# Shaping a nanobody against a strand and helix of PurS

A tyrosine flanked by an arginine and an aspartate marked the binding site on PurS, a subunit of phosphoribosylformylglycinamidine synthase from Methanocalculus. It lay in a strand beside a highly charged helix. All structures and outcomes here were computed, with nothing measured in a laboratory.

Target sequence: MKFDLIITISLKEGMLNPEAGAIQRAIAHLGYTTDQVKTSDQFRITLDAEDKEKAEDIGRDICERLLANPVIHRYDIEVL

Starting nanobody: QVQLVESGGGLVQAGDSLTLSCAASGRTDSIYQYGWFRQHPGKEREFVASIGVTTGRTYYADSVKGRFTISRDDVKNMVYLQMNSLKPEDTAVYYCAAFKRSYSEPTASDVAYWGQGTQVTVSS

Predicted starting complex, target first:
Amino acid sequence: MKFDLIITISLKEGMLNPEAGAIQRAIAHLGYTTDQVKTSDQFRITLDAEDKEKAEDIGRDICERLLANPVIHRYDIEVL
Amino acid sequence: QVQLVESGGGLVQAGDSLTLSCAASGRTDSIYQYGWFRQHPGKEREFVASIGVTTGRTYYADSVKGRFTISRDDVKNMVYLQMNSLKPEDTAVYYCAAFKRSYSEPTASDVAYWGQGTQVTVSS
Repeated sequence: MKFDLIITISLKEGMLNPEAGAIQRAIAHLGYTTDQVKTSDQFRITLDAEDKEKAEDIGRDICERLLANPVIHRYDIEVL
Repeated sequence: QVQLVESGGGLVQAGDSLTLSCAASGRTDSIYQYGWFRQHPGKEREFVASIGVTTGRTYYADSVKGRFTISRDDVKNMVYLQMNSLKPEDTAVYYCAAFKRSYSEPTASDVAYWGQGTQVTVSS
């Protein structure tokens, strides 16, 4: 069966994010005060799997072996 | 939407066991994980445990590993937290939580739906 995985890679809590800080400062120069800026990378992956549980397991394996650095990243998965 | 109702909190002595329950109702088909958070007096909510709906994978905070067990009854839509070897530092309001995604490291900001909480007090 075909499944769409929506995978989001983001920084773990407490990790510095210089890009987000720079964006927050730029937003302030536009005239808007913000409490926080966060960034993430999102991947939509279409693949075949036996069922939804297997699709989620494949997605987790892709994150842990390729997309995410386990020292600095966390990830989340949605199976469509 | 989704409603979460906790039960099972109370006053116990150090070393005792207690089981918390959470009944989930509403549109639960969009939920990927359930979990428990707790809030100590004057502190932010902290992660305790989570369980994946389809995979059954569990995650635990280091402070509760080996003492707490999260489980789920799929038919009844119930989430449980078995708390063994309770310590005074486990005293907190415990909240049931539901997530719309499968998170590798769930945080409070990831929670889509909260319960109202149940008090657990552990006396020395």

Numbering ran sequentially along each chain, with no antibody scheme applied. In the starting model, binder S104 and S102 in CDR3 paired backbone to backbone with target Y75 and I77. CDR2 faced the helix, and CDR1 met the strand at target E78 and V79. Each round began from the best design so far.

## CDR3 and its neighbours along the strand

In round 1, Y103I reduced predicted engagement of the target. Binder Y103 had rested against target R74 and D76, and the variant could not be placed with confidence. In this setting, a flat ring may have covered those side chains better than a short, branched one.

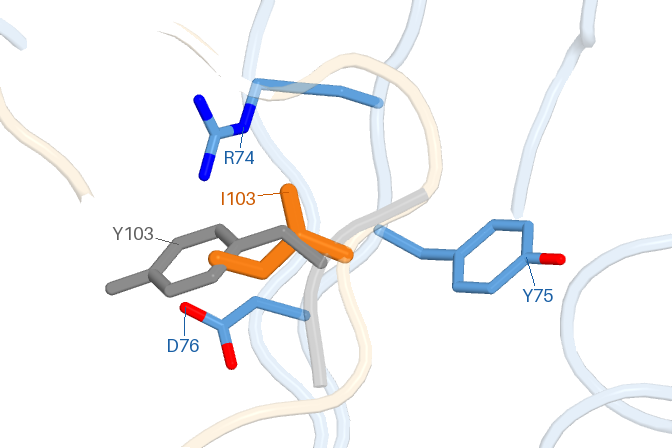
Y103I near target R74, Y75 and D76, with the old side chain gray, the new one orange and target residues blue. The close-ups each come from a single predicted structure, whose polar contacts are dashed; the text counts only contacts that most of the models share.

For D110P in round 2, the prediction was weaker binding. Binder D110 in CDR3 had formed a salt bridge with target R74, and no reliable pose emerged without it. Proline both removed the charge and restricted the backbone, so either could have been responsible.

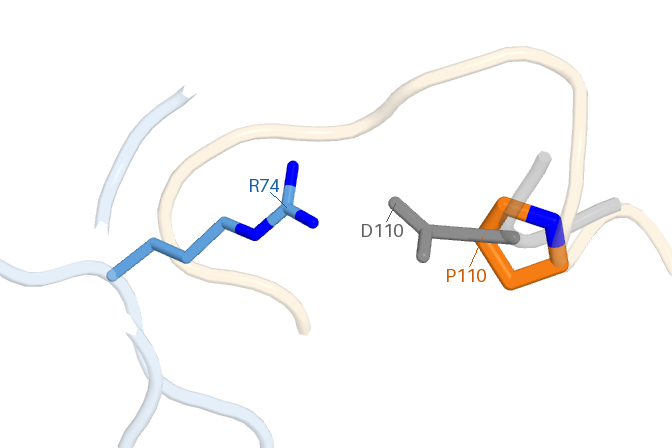
D110P beside target R74.

The computed outcome of round 3, T54L + Y103I, was a loss against the starting design. Leucine could not keep the hydrogen bond from binder T54 in CDR2 to target E56, and the variant's position was uncertain. Since Y103I had lost on its own, the round said little about leucine.

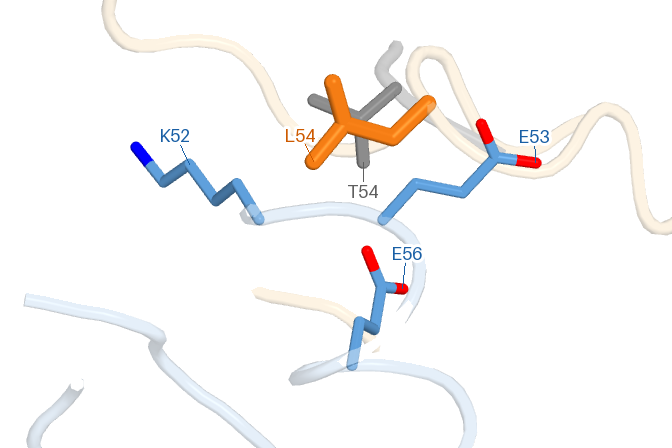
T54L with target K52, E53 and E56.

Round 4, Y32F + R57K + S104G + D110E, was expected to weaken binding greatly. Binder Y32 had hydrogen-bonded to the backbone of target V79, while binder R57, S104 and D110 had met target R60, Y75 and R74, respectively. Most of these replacements were conservative, yet together they left no dependable pose from which to assign blame.

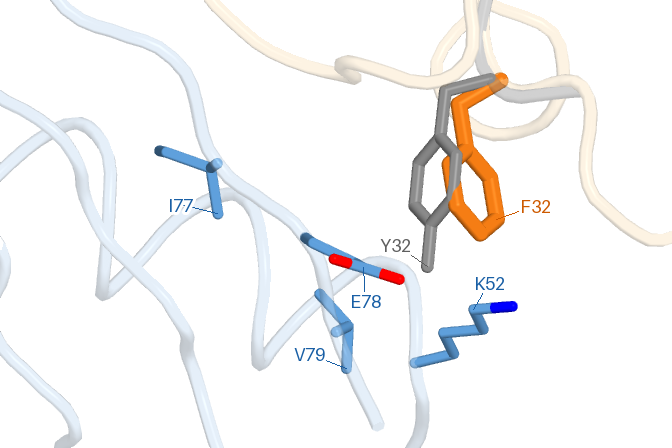
Y32F laid onto the earlier design's pose, near target K52, I77, E78 and V79.

The Y59K + S104G variant of round 5 was predicted to lose affinity. Binder Y59 in CDR2 had only grazed target R60, whereas binder S104 had held target Y75 through both backbone and side chain. Glycine removed the hydroxyl and may have loosened the loop, though the modelled complex was too uncertain to show this.

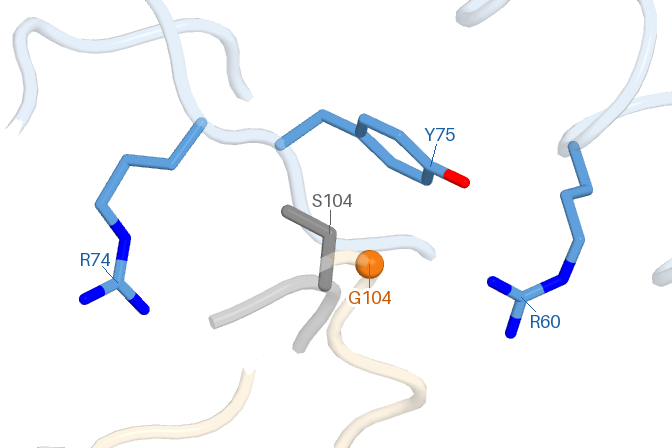
S104G with target R60, R74 and Y75.

In round 6, T55G + R101D + S102H + S104T sharply reduced predicted engagement. Binder T55 and S102 had contacted target E56, and binder R101 had formed salt bridges with target D76 and E78. No clear pose remained. Aspartate plausibly repelled those acids, while larger side chains at binder positions 102 and 104 may have crowded the backbone pairing. The starting design still stood.

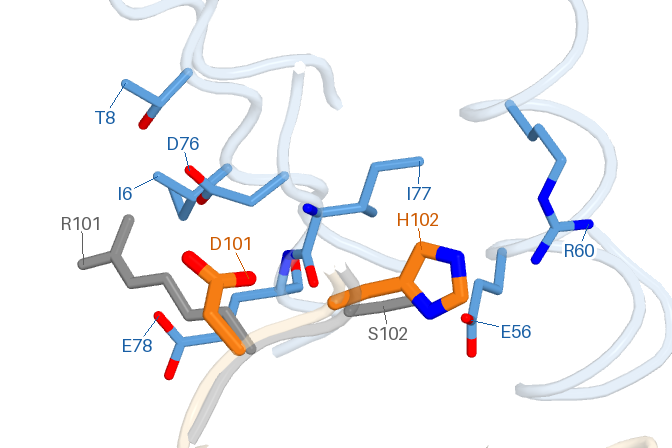
R101D + S102H laid onto the earlier design's pose, near target E56, D76, I77 and E78.

## Between the helix and the strand

The computed outcome of round 7, T54L + R101H, was a large gain. Binder L54 gave up threonine's hydrogen bond to target E56 and instead nestled against target K52, E56 and V79. Binder H101 exchanged arginine's salt bridges for a hydrogen bond to target D76 and close contact with D76 and E78. Binder Y32 also settled against target V79.

A snug fit may have been worth more here than charge pairing, which competes with water at a protein surface. Neither replacement was tested alone, and both were carried forward.

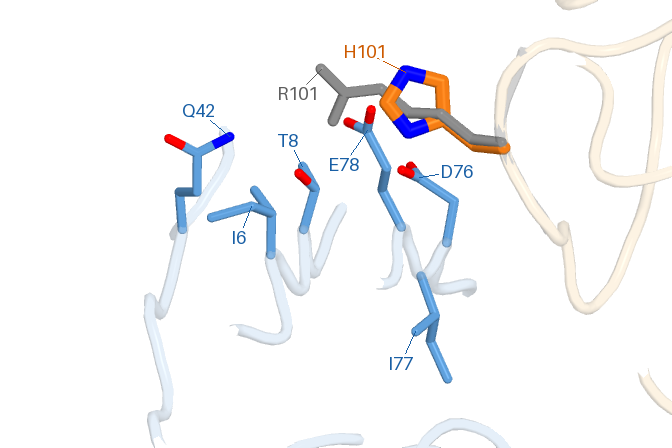
R101H with target D76, I77 and E78.

Round 8, S102T + S104I, was expected to bind far more weakly than this new best design. Both binder serines had paired with the target strand, at I77 and Y75, and the variant found no convincing placement. Side chains that branch next to the backbone may have been too bulky at one or both positions.

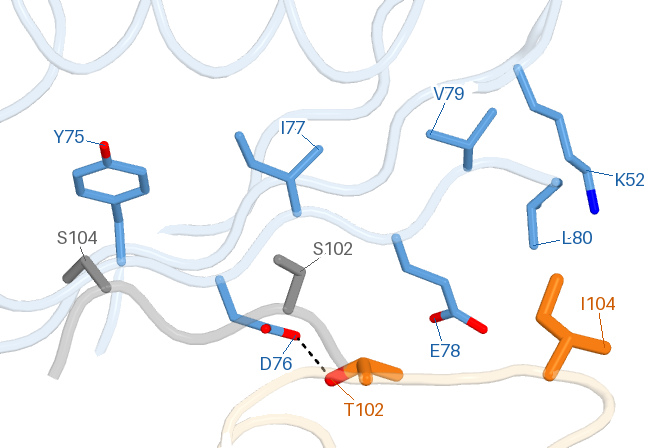
S102T + S104I along target Y75, D76, I77 and E78.

The S102T variant of round 9 was predicted to gain affinity. Binder T102 kept the backbone pairing with target I77 and the hydrogen bond to target E56, and now also pressed against E56. Hydrogen bonds from binder positions 102 and 59 to target R60 disappeared, but the added methyl group apparently more than compensated. S102T was kept, and its success pointed to S104I as the likely problem in round 8.

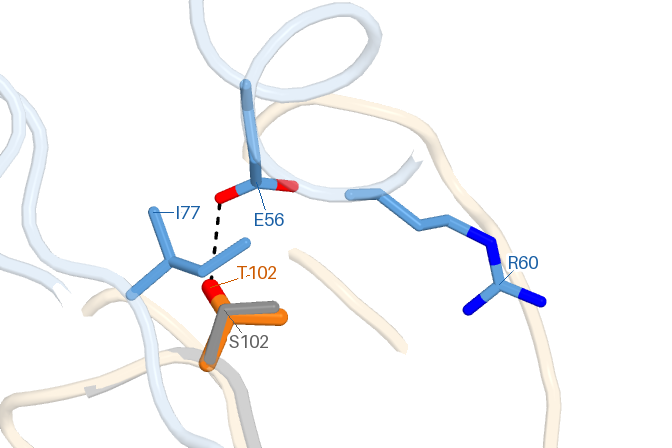
S102T with target E56, R60 and I77.

In round 10, L54F + Y103R + S104V + D110Y greatly reduced predicted engagement. The replacements enlarged binder L54 beside the helix, put a branched residue opposite target Y75, and brought a positive charge near target R74 while removing its salt-bridge partner. Any of these could have hurt, and there was no trustworthy pose to distinguish them.

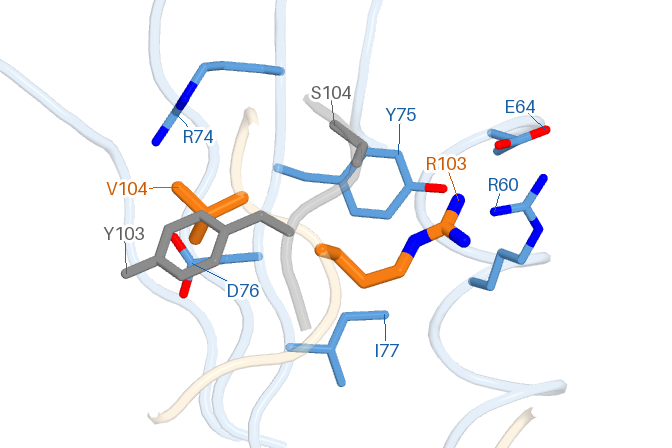
Y103R + S104V laid onto the earlier design's pose, near target R74, Y75 and D76.

## CDR1 and CDR2 at the rim

For Y32Q + L54W in round 11, the prediction was essentially unchanged binding. Binder Q32 lost the ring's packing but hydrogen-bonded to the backbone of target I77 and V79, while binder W54 touched target K52, E53 and V79. Binder H101 gained a hydrogen bond to target E78, and binder Y103 lost contact with target R74. The exchanges seemed to cancel, and neither replacement was kept.

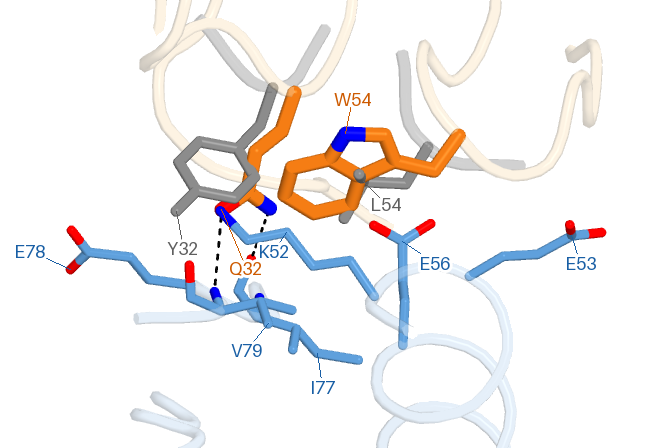
Y32Q + L54W with target K52, E53, I77 and V79.

The computed outcome of round 12, Y32F + Y34M + R57Y + Y103I, was a gain. Binder R57 had formed a salt bridge with target D57 but sat close to the like charge of target R60. Binder Y57 lay against R60 without that repulsion and hydrogen-bonded to target E64, a plausible source of improvement. Binder T55 and Y59 gained hydrogen bonds to target E56 and R60, respectively, while binder L54 shifted from target E56 and V79 to E53.

Binder F32 retained only its packing against target V79, binder I103 touched only target D76, and binder position 34 made no steady contact before or after. All the replacements were carried forward, although none could be credited individually. Y103I had lost in round 1, so its cost was either outweighed or altered by its new surroundings.

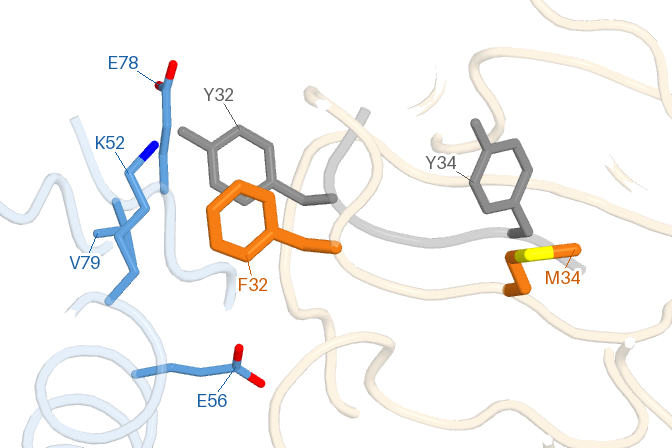
Y32F + Y34M with target K52, E56, E78 and V79.

## The helix face and the paired backbone

Round 13, Y57F + S104R, was expected to weaken binding severely. Phenylalanine lacked the hydroxyl that had reached target E64, and arginine put a long, positive side chain where serine had fitted against target Y75, next to R74. With no assured placement, both remained possible causes.

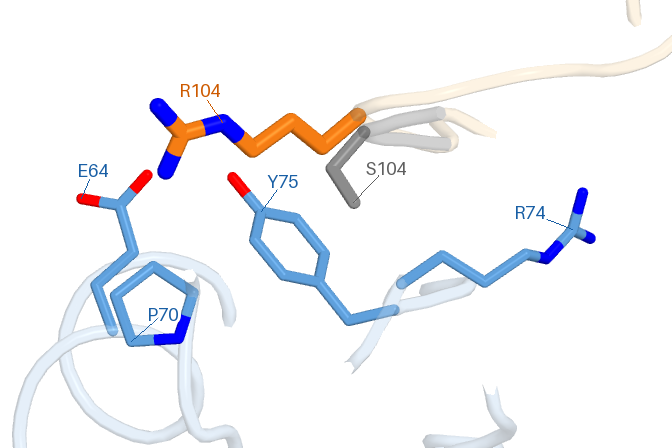
S104R laid onto the earlier design's pose, near target E64, P70, R74 and Y75.

The T102N + I103W variant of round 14 was predicted to lose much affinity. Binder W103 spread across target R74, Y75 and D76. Binder N102 still reached target E56, but its backbone bonded to target D76 instead of pairing with I77. Binder Y57 and Y59 lost their hydrogen bonds to the helix, and binder F32 left target V79. Broader contact at one position apparently could not offset these disruptions.

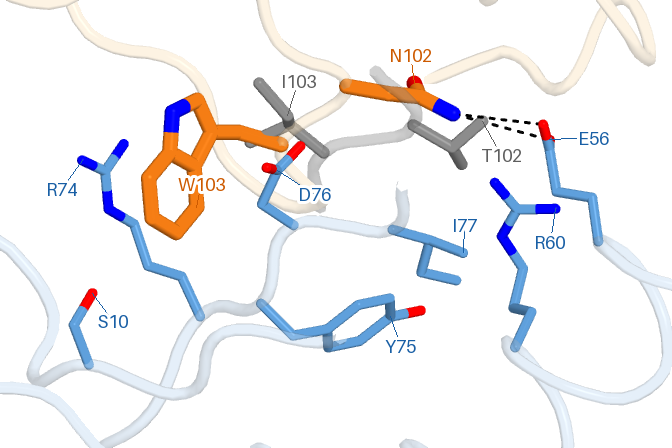
T102N + I103W with target E56, R74, Y75, D76 and I77.

In round 15, T55R + T102N strongly reduced predicted engagement. Binder R55 traded threonine's hydrogen bond to target E56 for a salt bridge with target D57. This time binder N102 kept the contacts of T102, so broken backbone pairing could not explain the loss. As in round 14, binder F32 left target V79 and binder Y57 lost its bond to target E64, suggesting an unfavorable shift in the neighbouring loops.

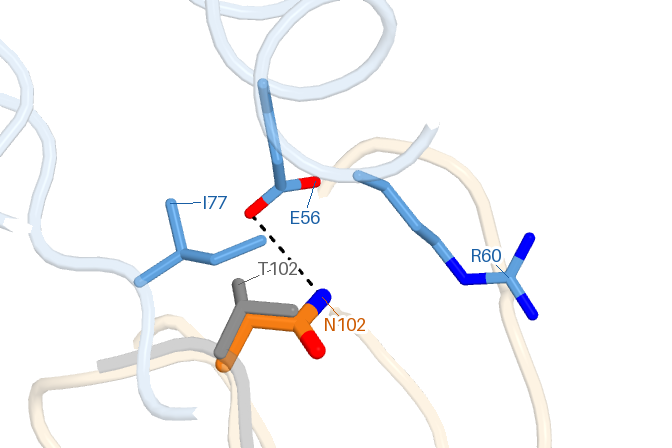
T102N with target E56, R60 and I77.

For L54F + Y57V + S104G + D110N in round 16, the prediction was much weaker binding. Binder L54 grew bulkier beside target K52 and E53. The other replacements removed the ring against target R60, the hydroxyl bonded to target Y75 and the charge paired with target R74. No credible pose was found, and the individual costs could not be separated.

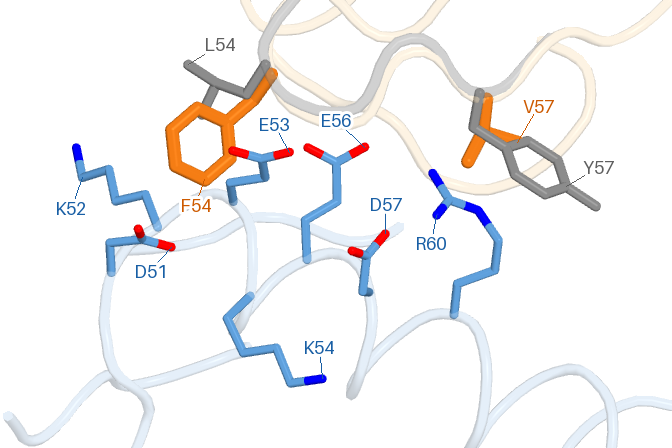
L54F + Y57V laid onto the earlier design's pose, near target K52, E53, E56, D57 and R60.

## The whole interface

The best design came from round 12 and was predicted to bind far better than the start. It carried Y32F + Y34M + T54L + R57Y + R101H + S102T + Y103I.

Final sequence: QVQLVESGGGLVQAGDSLTLSCAASGRTDSIFQMGWFRQHPGKEREFVASIGVLTGYTYYADSVKGRFTISRDDVKNMVYLQMNSLKPEDTAVYYCAAFKHTISEPTASDVAYWGQGTQVTVSS

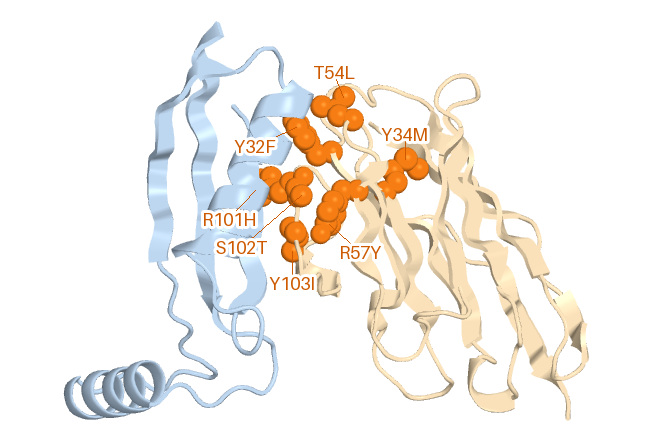
The final complex, with the target pale blue, the binder pale orange and side chains that differ from the start as orange spheres.

The predictions favored a CDR3 paired with the backbone of target Y75 and I77, using serine at binder position 104 and threonine at 102. Around that core, binder H101 lay against target D76 and E78, while the binder acids E105 and D110 paired with target K12 and R74. Toward the helix, the favored combination had leucine at binder position 54, threonine at 55 and tyrosines at 57 and 59, offering packing and hydrogen bonds without charge. Binder positions 32 and 103 accepted alternatives in some settings.

The predictions disfavored every variant that replaced binder S104 or D110, or put asparagine or histidine at binder position 102, although most of those variants carried other replacements too. Overall, they favored preserving the backbone pairing and the salt bridge to target R74, avoiding like charges near target R60 and D76, and covering much of this charged surface with close-fitting, neutral side chains.